The target is an HK97 gp10 family phage protein from Hyphomicrobiales.

Target sequence: MVKQTLSASVRQFANMTKMQMRDVFAESVQDVVDAAQLPRAKGGRIPVDTGNLRNSLASGLNGTIGAPDATSYVVTLSQLELGDIAQFAWTAPYARRIELGFSGTDSLGRTYEQAGAHFLGSAVAQWPQFVTANAARLEK

Starting binder sequence: QLKGRHKLFKSINIPGGEATAVKDKKGKKVVKIKKNKKGTVELSIYVEPINEEIKEELYEMLKEKFPELSEEELEEALEEVVEVIEEDDN

Backbone model:
């Protein structure tokens, strides 16, 4: 019954739980970045002119950030372990303006307003739905 | 068995921020956040460090898996589970 067999069974449960948590987390993070990278033409929010904004995405783990590449986040996330911090940056200097929009008045009194695309914020808002779907899939 | 256990998967979005991982005095991983002041857009996502809410969820999972265990044995098992989850795996 015994402490030796209990410890092994509990450790097996702990390792399985850790692995399942990692899998749900990593898949859900990928769903977020997939959604953030989805072009407007395909139903997403990130604008695509030359592709420079999407291509400015740099991805990494725990402070080690790779070179910008529109798709390298997939490889980065394949290396994820539970407890890692997954990090992504759209490094184009105008990315924040696109995400958040802006409004202002120039020296001639003219106002400018540009609605934010919120390509990242809208993707992040889906986190609970992504987690729920991924957790349900792994249960089966 | 993770269906409906959303508490295990909290995340933090920090637009324009930078996150680094450090360990506190007890060896637990703690995330420090630095805001980005330039025109980039940034996301940092991590699993929240084990807190009491997460421990309660893990305890209930253990109780379901090992219904034969006493409360004392379940508390010992919970300590083992937390230790395994918090181990650095590289």
């Amino acid at each position: 019954m015994v402490k030796q067999t209990l410890s092994a069974s509990v450790r097996q449960f702990a390792n399985m739980t850790k692995m399942q948590m990692r899998d749900v987390f990593a898949e859900s993070v990928q769903d977020v970045v997939d959604a953030a990278q989805l072009p407007r033409a395909k139903g997403g929010r990130i604008p695509v002119d030359t592709g420079n904004l999407r291509n400015s995405l740099a991805s990494g783990l725990n402070g080690t950030i790779g070179a910008p590449d529109a798709t390298s986040y997939v490889v980065t996330l394949s290396q994820l372990e539970l407890g890692d911090i997954a990090q992504f940056a759209w490094t184009a200097p105008y990315a924040r303006r696109i995400e958040l929009g802006f409004s202002g008045t120039d020296s001639l009194g003219r106002t400018y307003e540009q609605a934010g695309a919120h390509f990242l914020g809208s993707a992040v808002a889906q986190w609970p739905q992504f987690v729920t779907a991924n957790a349900a899939r792994l249960e089966k | 068995q993770l269906k409906g256990r959303h508490k295990l998967f909290k995340s933090i979005n920090i637009p324009g921020g930078e996150a680094t991982a450090v360990k506190d005095k007890k060896g637990k991983k703690v995330v420090k956040i630095k805001k980005n002041k330039k025109g980039t857009v940034e996301l940092s996502i991590y699993v929240e460090p084990i807190n009491e809410e997460i421990k309660e969820e893990l305890y209930e999972m253990l109780k379901e898996k090992f219904p034969e265990l006493s409360e004392e044995e379940l508390e010992e098992a919970l300590e083992e589970v937390v230790e395994v989850i918090e181990e650095d795996d590289n």

All structures and effects on binding described here are computed predictions, not laboratory measurements.

How does F9A/A77L affect the binder compared with the starting sequence, which is the first working design?

Result: It is predicted to bind far less well and is set aside. Binder F9 lies against target M21, V24 and V131, whereas alanine only grazes the valines. Binder L77 meets target V10 just as A77 does. Stripping the ring from a hydrophobic patch is the likelier cause.

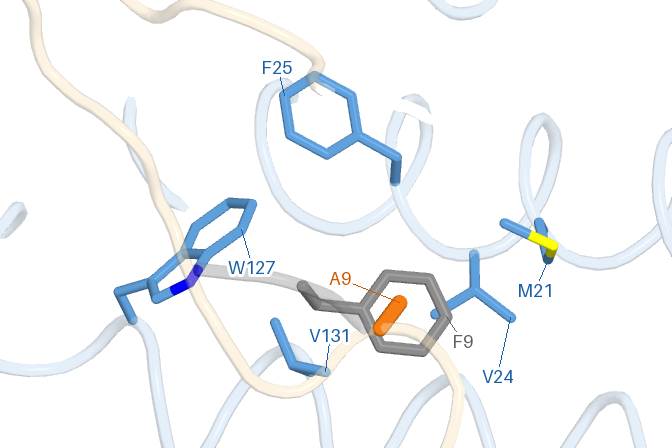
F9A near target M21, V24, F25, W127 and V131, with the old side chain gray, the new one orange and target residues blue. These views use one predicted model apiece and draw its polar contacts as dashes; only those that persist from model to model count as bonds in the text.

After S11L/A77I/I85Y, how well does the design bind?

Result: Much less well, by prediction, so the starting design stays. Binder L11 adds target V124 to its contact with W127, and binder I77 reaches target R11. However, tyrosine at binder position 85 loses the isoleucine's hold on target K18, and the binder shifts on the target. The ring may fit poorly, though no edit is tested alone.

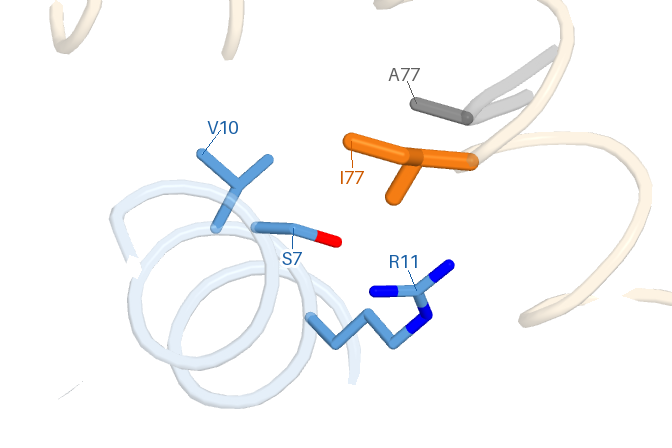
A77I near target S7, V10 and R11, with the old binder overlaid on the new pose.

Is there any binding benefit from R5L/N13I?

Result: Yes, a predicted benefit, and this becomes the working design. Binder R5 has no stable partner, while leucine in that loop settles against target M21 and V24. On the binder's first strand, I13 keeps target V124 and adds L120. Both edits put nonpolar side chains on nonpolar surface, which plausibly explains their joint gain.

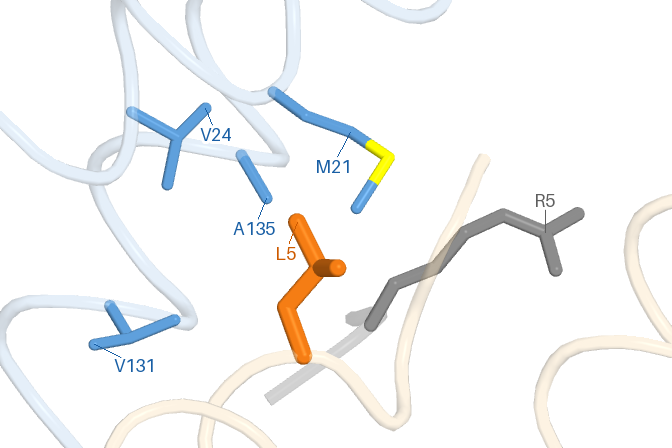
R5L near target M21, V24, V131 and A135, with the old binder overlaid on the new pose.

How does S44N/E68D/V81I compare with the working design?

Result: It is expected to bind less well and is dropped. Binder N44 gains a hydrogen bond to target Q87, binder position 68 stays clear of the interface, and binder I81 touches target F13 and A14 as valine does. These contacts do not explain the decline.

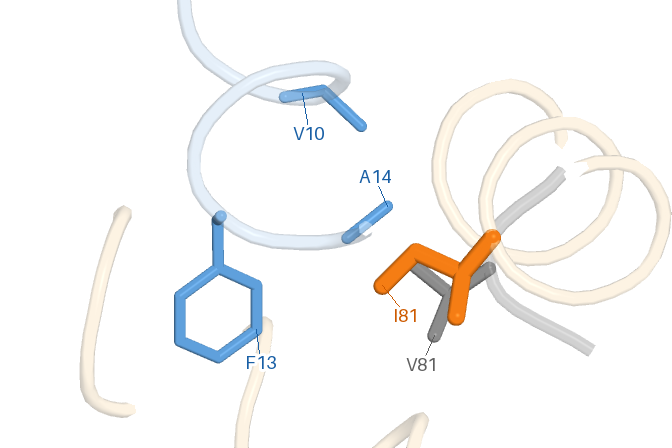
V81I beside target V10, F13 and A14.

With Q1Y/P15Y/E80A, how well does the design bind?

Result: Predicted binding is far weaker, and the edits are discarded. E80A removes a salt bridge from the binder's second helix to target R11. Binder Y1 leaves target E139 for T17 and Q20, while binder Y15 keeps proline's partners, target R96 and L100. The lost charge pair or the relocated chain end could be responsible.

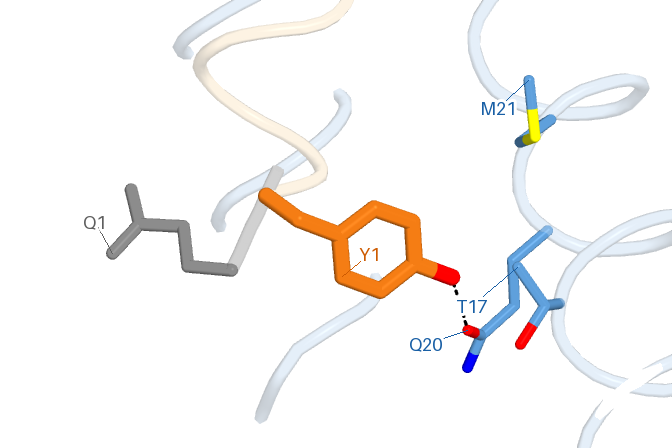
Q1Y near target T17, Q20 and M21, with the old binder overlaid on the new pose.

Does L43S/L62W bring any binding benefit?

Result: None. It is a large predicted liability and is not kept. Binder position 43 sits on the fourth strand, which pairs with a target strand. Serine preserves the backbone hydrogen bond to target F88 but loses leucine's packing against that residue, probably leaving a gap. Binder W62 adds target T17, although nearby binder M61 and F66 lose contacts along that helix.

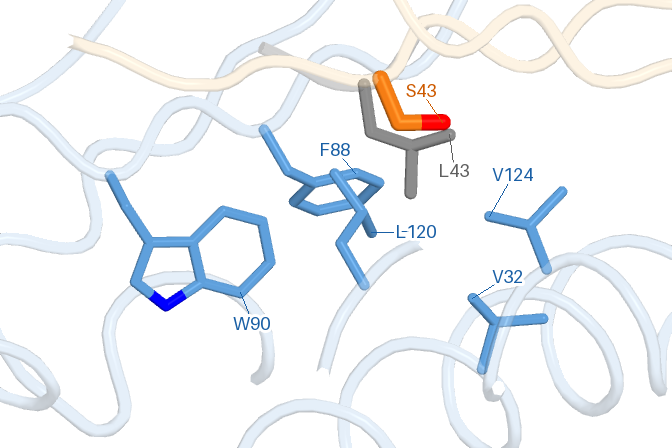
L43S among target V32, F88, W90, L120 and V124.

How does L5I/M61F/D88K fare against the working design?

Result: It is predicted to match it, so the working design stands. Binder I5 retains target M21 but loses V24, binder F61 rests on target F13 as methionine does, and binder position 88 has no lasting contact with either charge. The hydrophobic character of the contacts survives, which may be why little changes.

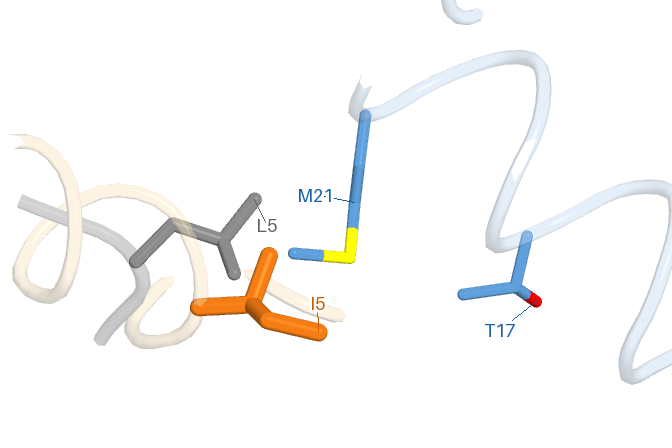
L5I near target T17 and M21, with the old binder overlaid on the new pose.

After F9G/L62Y/F66A, how well does the design bind?

Result: Far less well in the model, and the variant is rejected. Glycine gives up binder F9's packing against target V24, F25, W127 and V131. Binder A66 keeps target F13 but loses S9 and V10. Binder Y62 gains a hydrogen bond to target Q20, and the binder changes position. As with F9A, the missing ring at position 9 is a likely contributor.

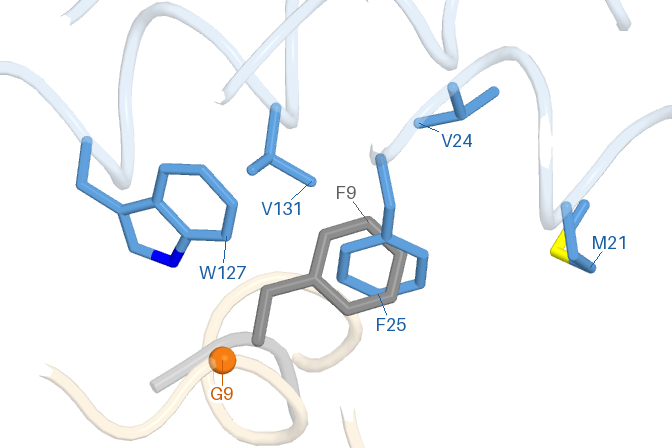
F9G facing target M21, V24, F25, W127 and V131.

Is there any binding benefit from S11P/T20Q/E42Q?

Result: Yes, the prediction improves, and all three edits carry forward. Binder S11 only brushes target V124, whereas proline sits against both V124 and W127, a suitable surface for its nonpolar ring. Binder Q42 keeps target A89 and adds a hydrogen bond to Q87. Binder position 20 remains peripheral, so the other two edits are likelier sources of the gain.

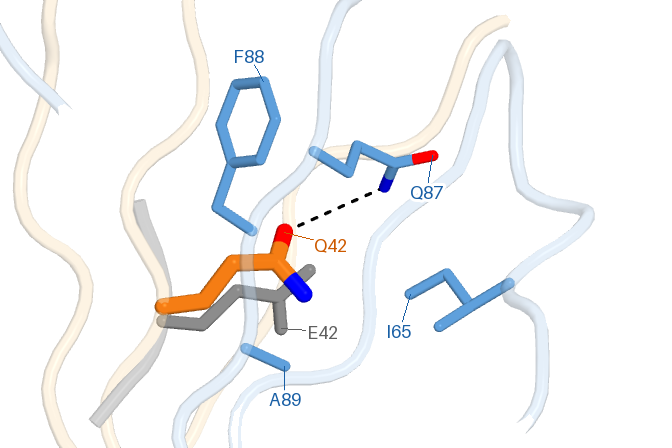
E42Q beside target I65, Q87, F88 and A89.

How does H6Y/V47M/F66S affect the binder relative to the working design?

Result: Modelled binding is about the same, and the edits are not adopted. Binder Y6 covers more surface than histidine and forms hydrogen bonds to target Q20 and E139. Meanwhile, binder M47 loses target F25, and binder S66 gives up phenylalanine's contacts with target L6, S9, V10 and F13. Gains and losses may cancel.

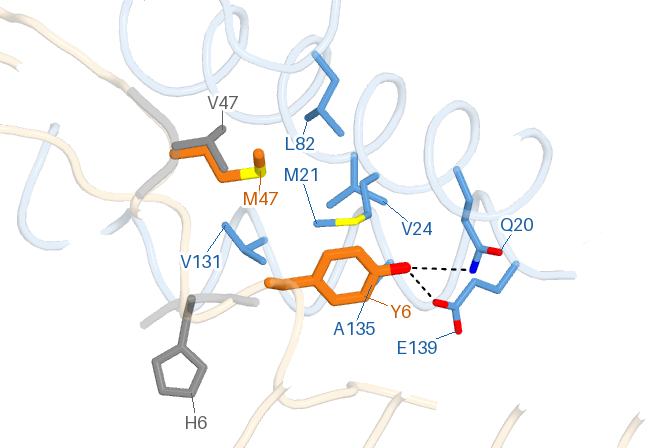
H6Y and V47M near target Q20, M21, V24, L82 and E139, with the old binder overlaid on the new pose.

With A19M/A21R/I45Q, how well does the design bind?

Result: Less well than before, by prediction, so nothing carries forward. Binder Q45 keeps isoleucine's contacts, but places a polar amide among target F25, V29 and W127, where shedding water is probably costly. Binder M19 loses a backbone hydrogen bond to target Q87, and binder R21 takes over from binder K29 in bonding to the backbone of target G83.

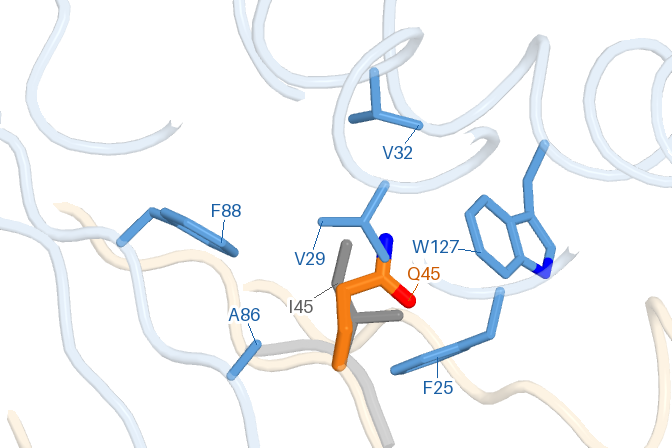
I45Q among target F25, V29, V32, A86, F88 and W127.

Does Q42S/E87D/D89K offer any binding benefit?

Result: Neither benefit nor harm is predicted, and the working design is unchanged. Binder S42 loses the hydrogen bond to target Q87, while binder D87 preserves a backbone hydrogen bond to target K18. D89K removes both a salt bridge to target K18 and a close approach to the like charge of target E81, effects that may offset each other.

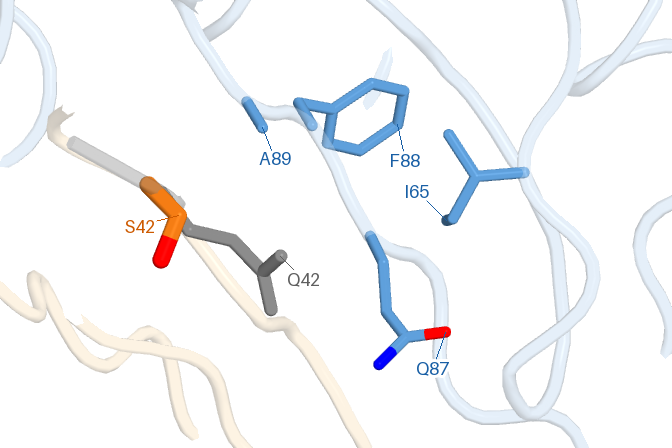
Q42S beside target I65, Q87, F88 and A89.

How does A21V/Q42E/S44V compare with the working design?

Result: It is predicted to bind better and becomes the working design. On the binder's second strand, V21 extends beyond target I85 to N62 and G63, and binder K29 gains a hydrogen bond to target N62 and a salt bridge to target D84. The restored binder E42 still bonds to target Q87. Binder V44, like serine, only skims the target, though valine's preference for strands may help.

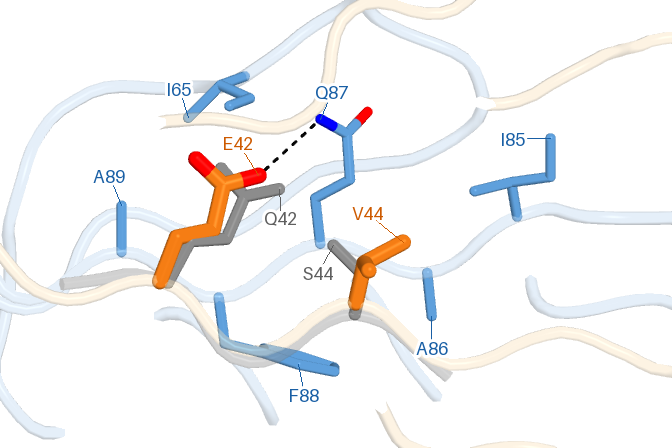
Q42E and S44V beside target I65, I85, A86, Q87, F88 and A89.

After Q1K/F9Y/L43Q, how well does the design bind?

Result: It is expected to bind far less well and is set aside. Binder K1 still touches target E139. Binder Y9 keeps target F25 and W127 but loses V24 and V131, while binder Q43 retains its backbone bond to target F88 without the packing. Both of these edits bring polar groups into hydrophobic sites, a plausible reason for the loss.

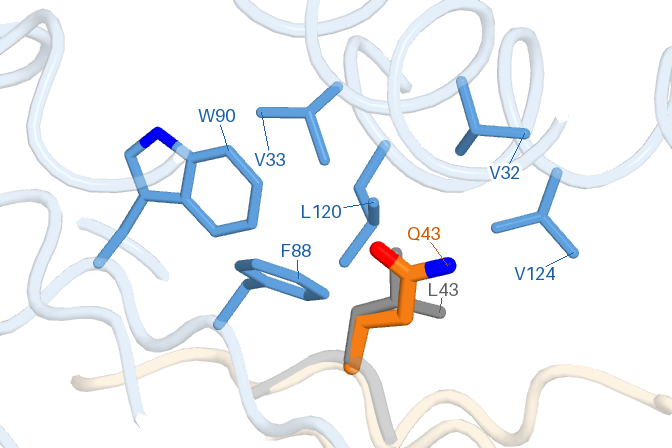
L43Q among target V32, V33, F88, W90, L120 and V124.

Is there any binding benefit from K29Y/K65W/I85H?

Result: None. The predicted penalty is large, and the edits are dropped. Tyrosine forfeits binder K29's hydrogen bonds to target N62 and G83 and its salt bridge to target D84. Binder H85 keeps target K18 but loses M21. Binder W65 makes fuller contact than lysine, against target F13 and M16, apparently without making up for those losses.

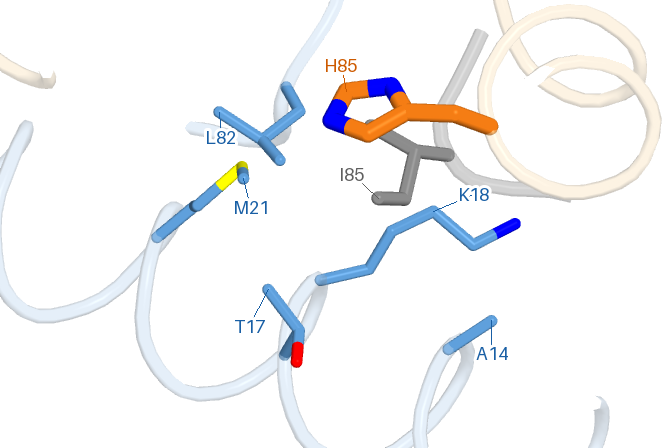
I85H near target A14, T17, K18, M21 and L82.

How does L43M/L58S fare against the working design?

Result: Its computed binding falls far short, so it is not kept. Binder M43 retains leucine's contacts and adds target V32, while binder S58 loses only a glancing touch on target T17. These local changes hardly explain the drop. Serine may destabilize the binder's first helix, or methionine may fit less well; elsewhere, binder F9 loses target V24 and V131.

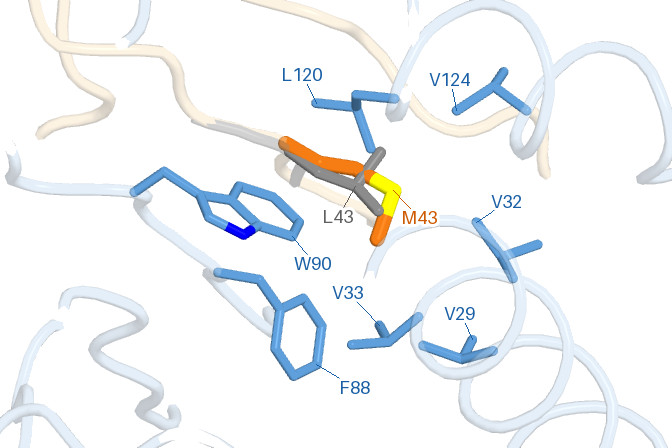
L43M among target V29, V32, F88, W90, L120 and V124.

With P15D/T40V/M61F, how well does the design bind?

Result: About as well as before, by prediction, and the working design stays. Binder D15 keeps target L100 and trades packing against target R96 for a backbone hydrogen bond. Binder V40 and F61 retain their predecessors' partners, target T91 and F13 respectively, suggesting that these positions tolerate some variation.

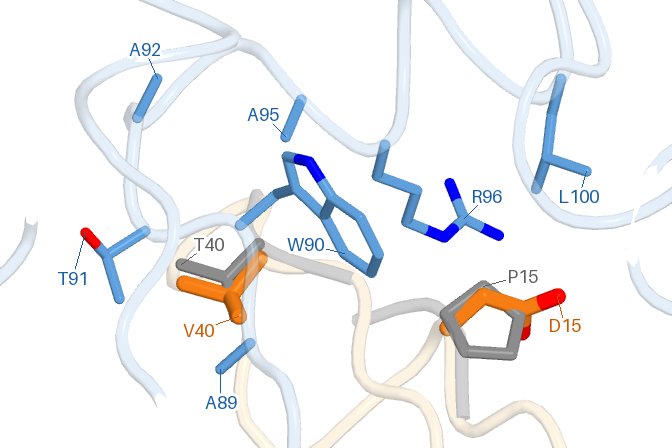
T40V and P15D near target W90, T91, A95, R96 and L100.

The best design overall carries R5L/S11P/N13I/T20Q/A21V/S44V, with position 42 back at its original glutamate. It is predicted to bind far better than the start, and its interface is modelled with confidence.

Final binder sequence: QLKGLHKLFKPIIIPGGEAQVVKDKKGKKVVKIKKNKKGTVELVIYVEPINEEIKEELYEMLKEKFPELSEEELEEALEEVVEVIEEDDN

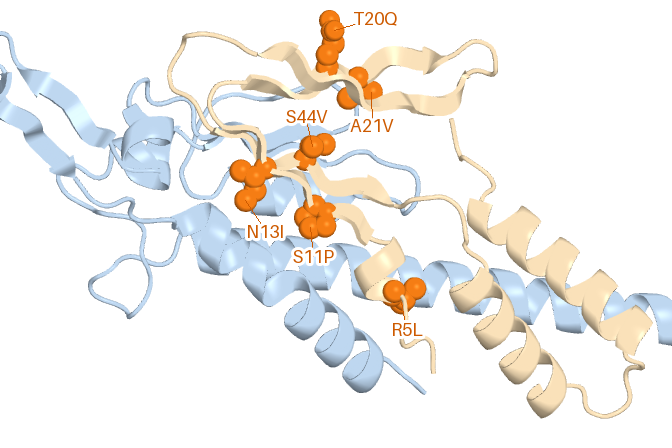
The final complex, with the target pale blue, the binder pale orange and side chains that differ from the start as orange spheres.

For this target, the predictions favor a paired strand surrounded by hydrophobic side chains, although each position's role is inferred from grouped edits. Binder V41, L43 and I45 form backbone hydrogen bonds with target W90, F88 and A86. Leucine is preferred at binder position 43, isoleucine at 45, and phenylalanine at 9, facing target V24, F25, W127 and V131. Nonpolar residues at binder positions 5, 11, 13 and 21 extend that packing.

Toward the edges, the predictions favor keeping binder K29 opposite target D84, binder E80 opposite target R11, and binder I85 against target K18 and M21. Binder positions 40, 42, 61 and 88 appear more forgiving. Changes to avoid in the binder are small or more polar side chains at 9 and 43, an amide at 45, and rings at 62 or 85. Even L43M and L58S warrant caution, since an added contact does not guarantee stronger predicted binding.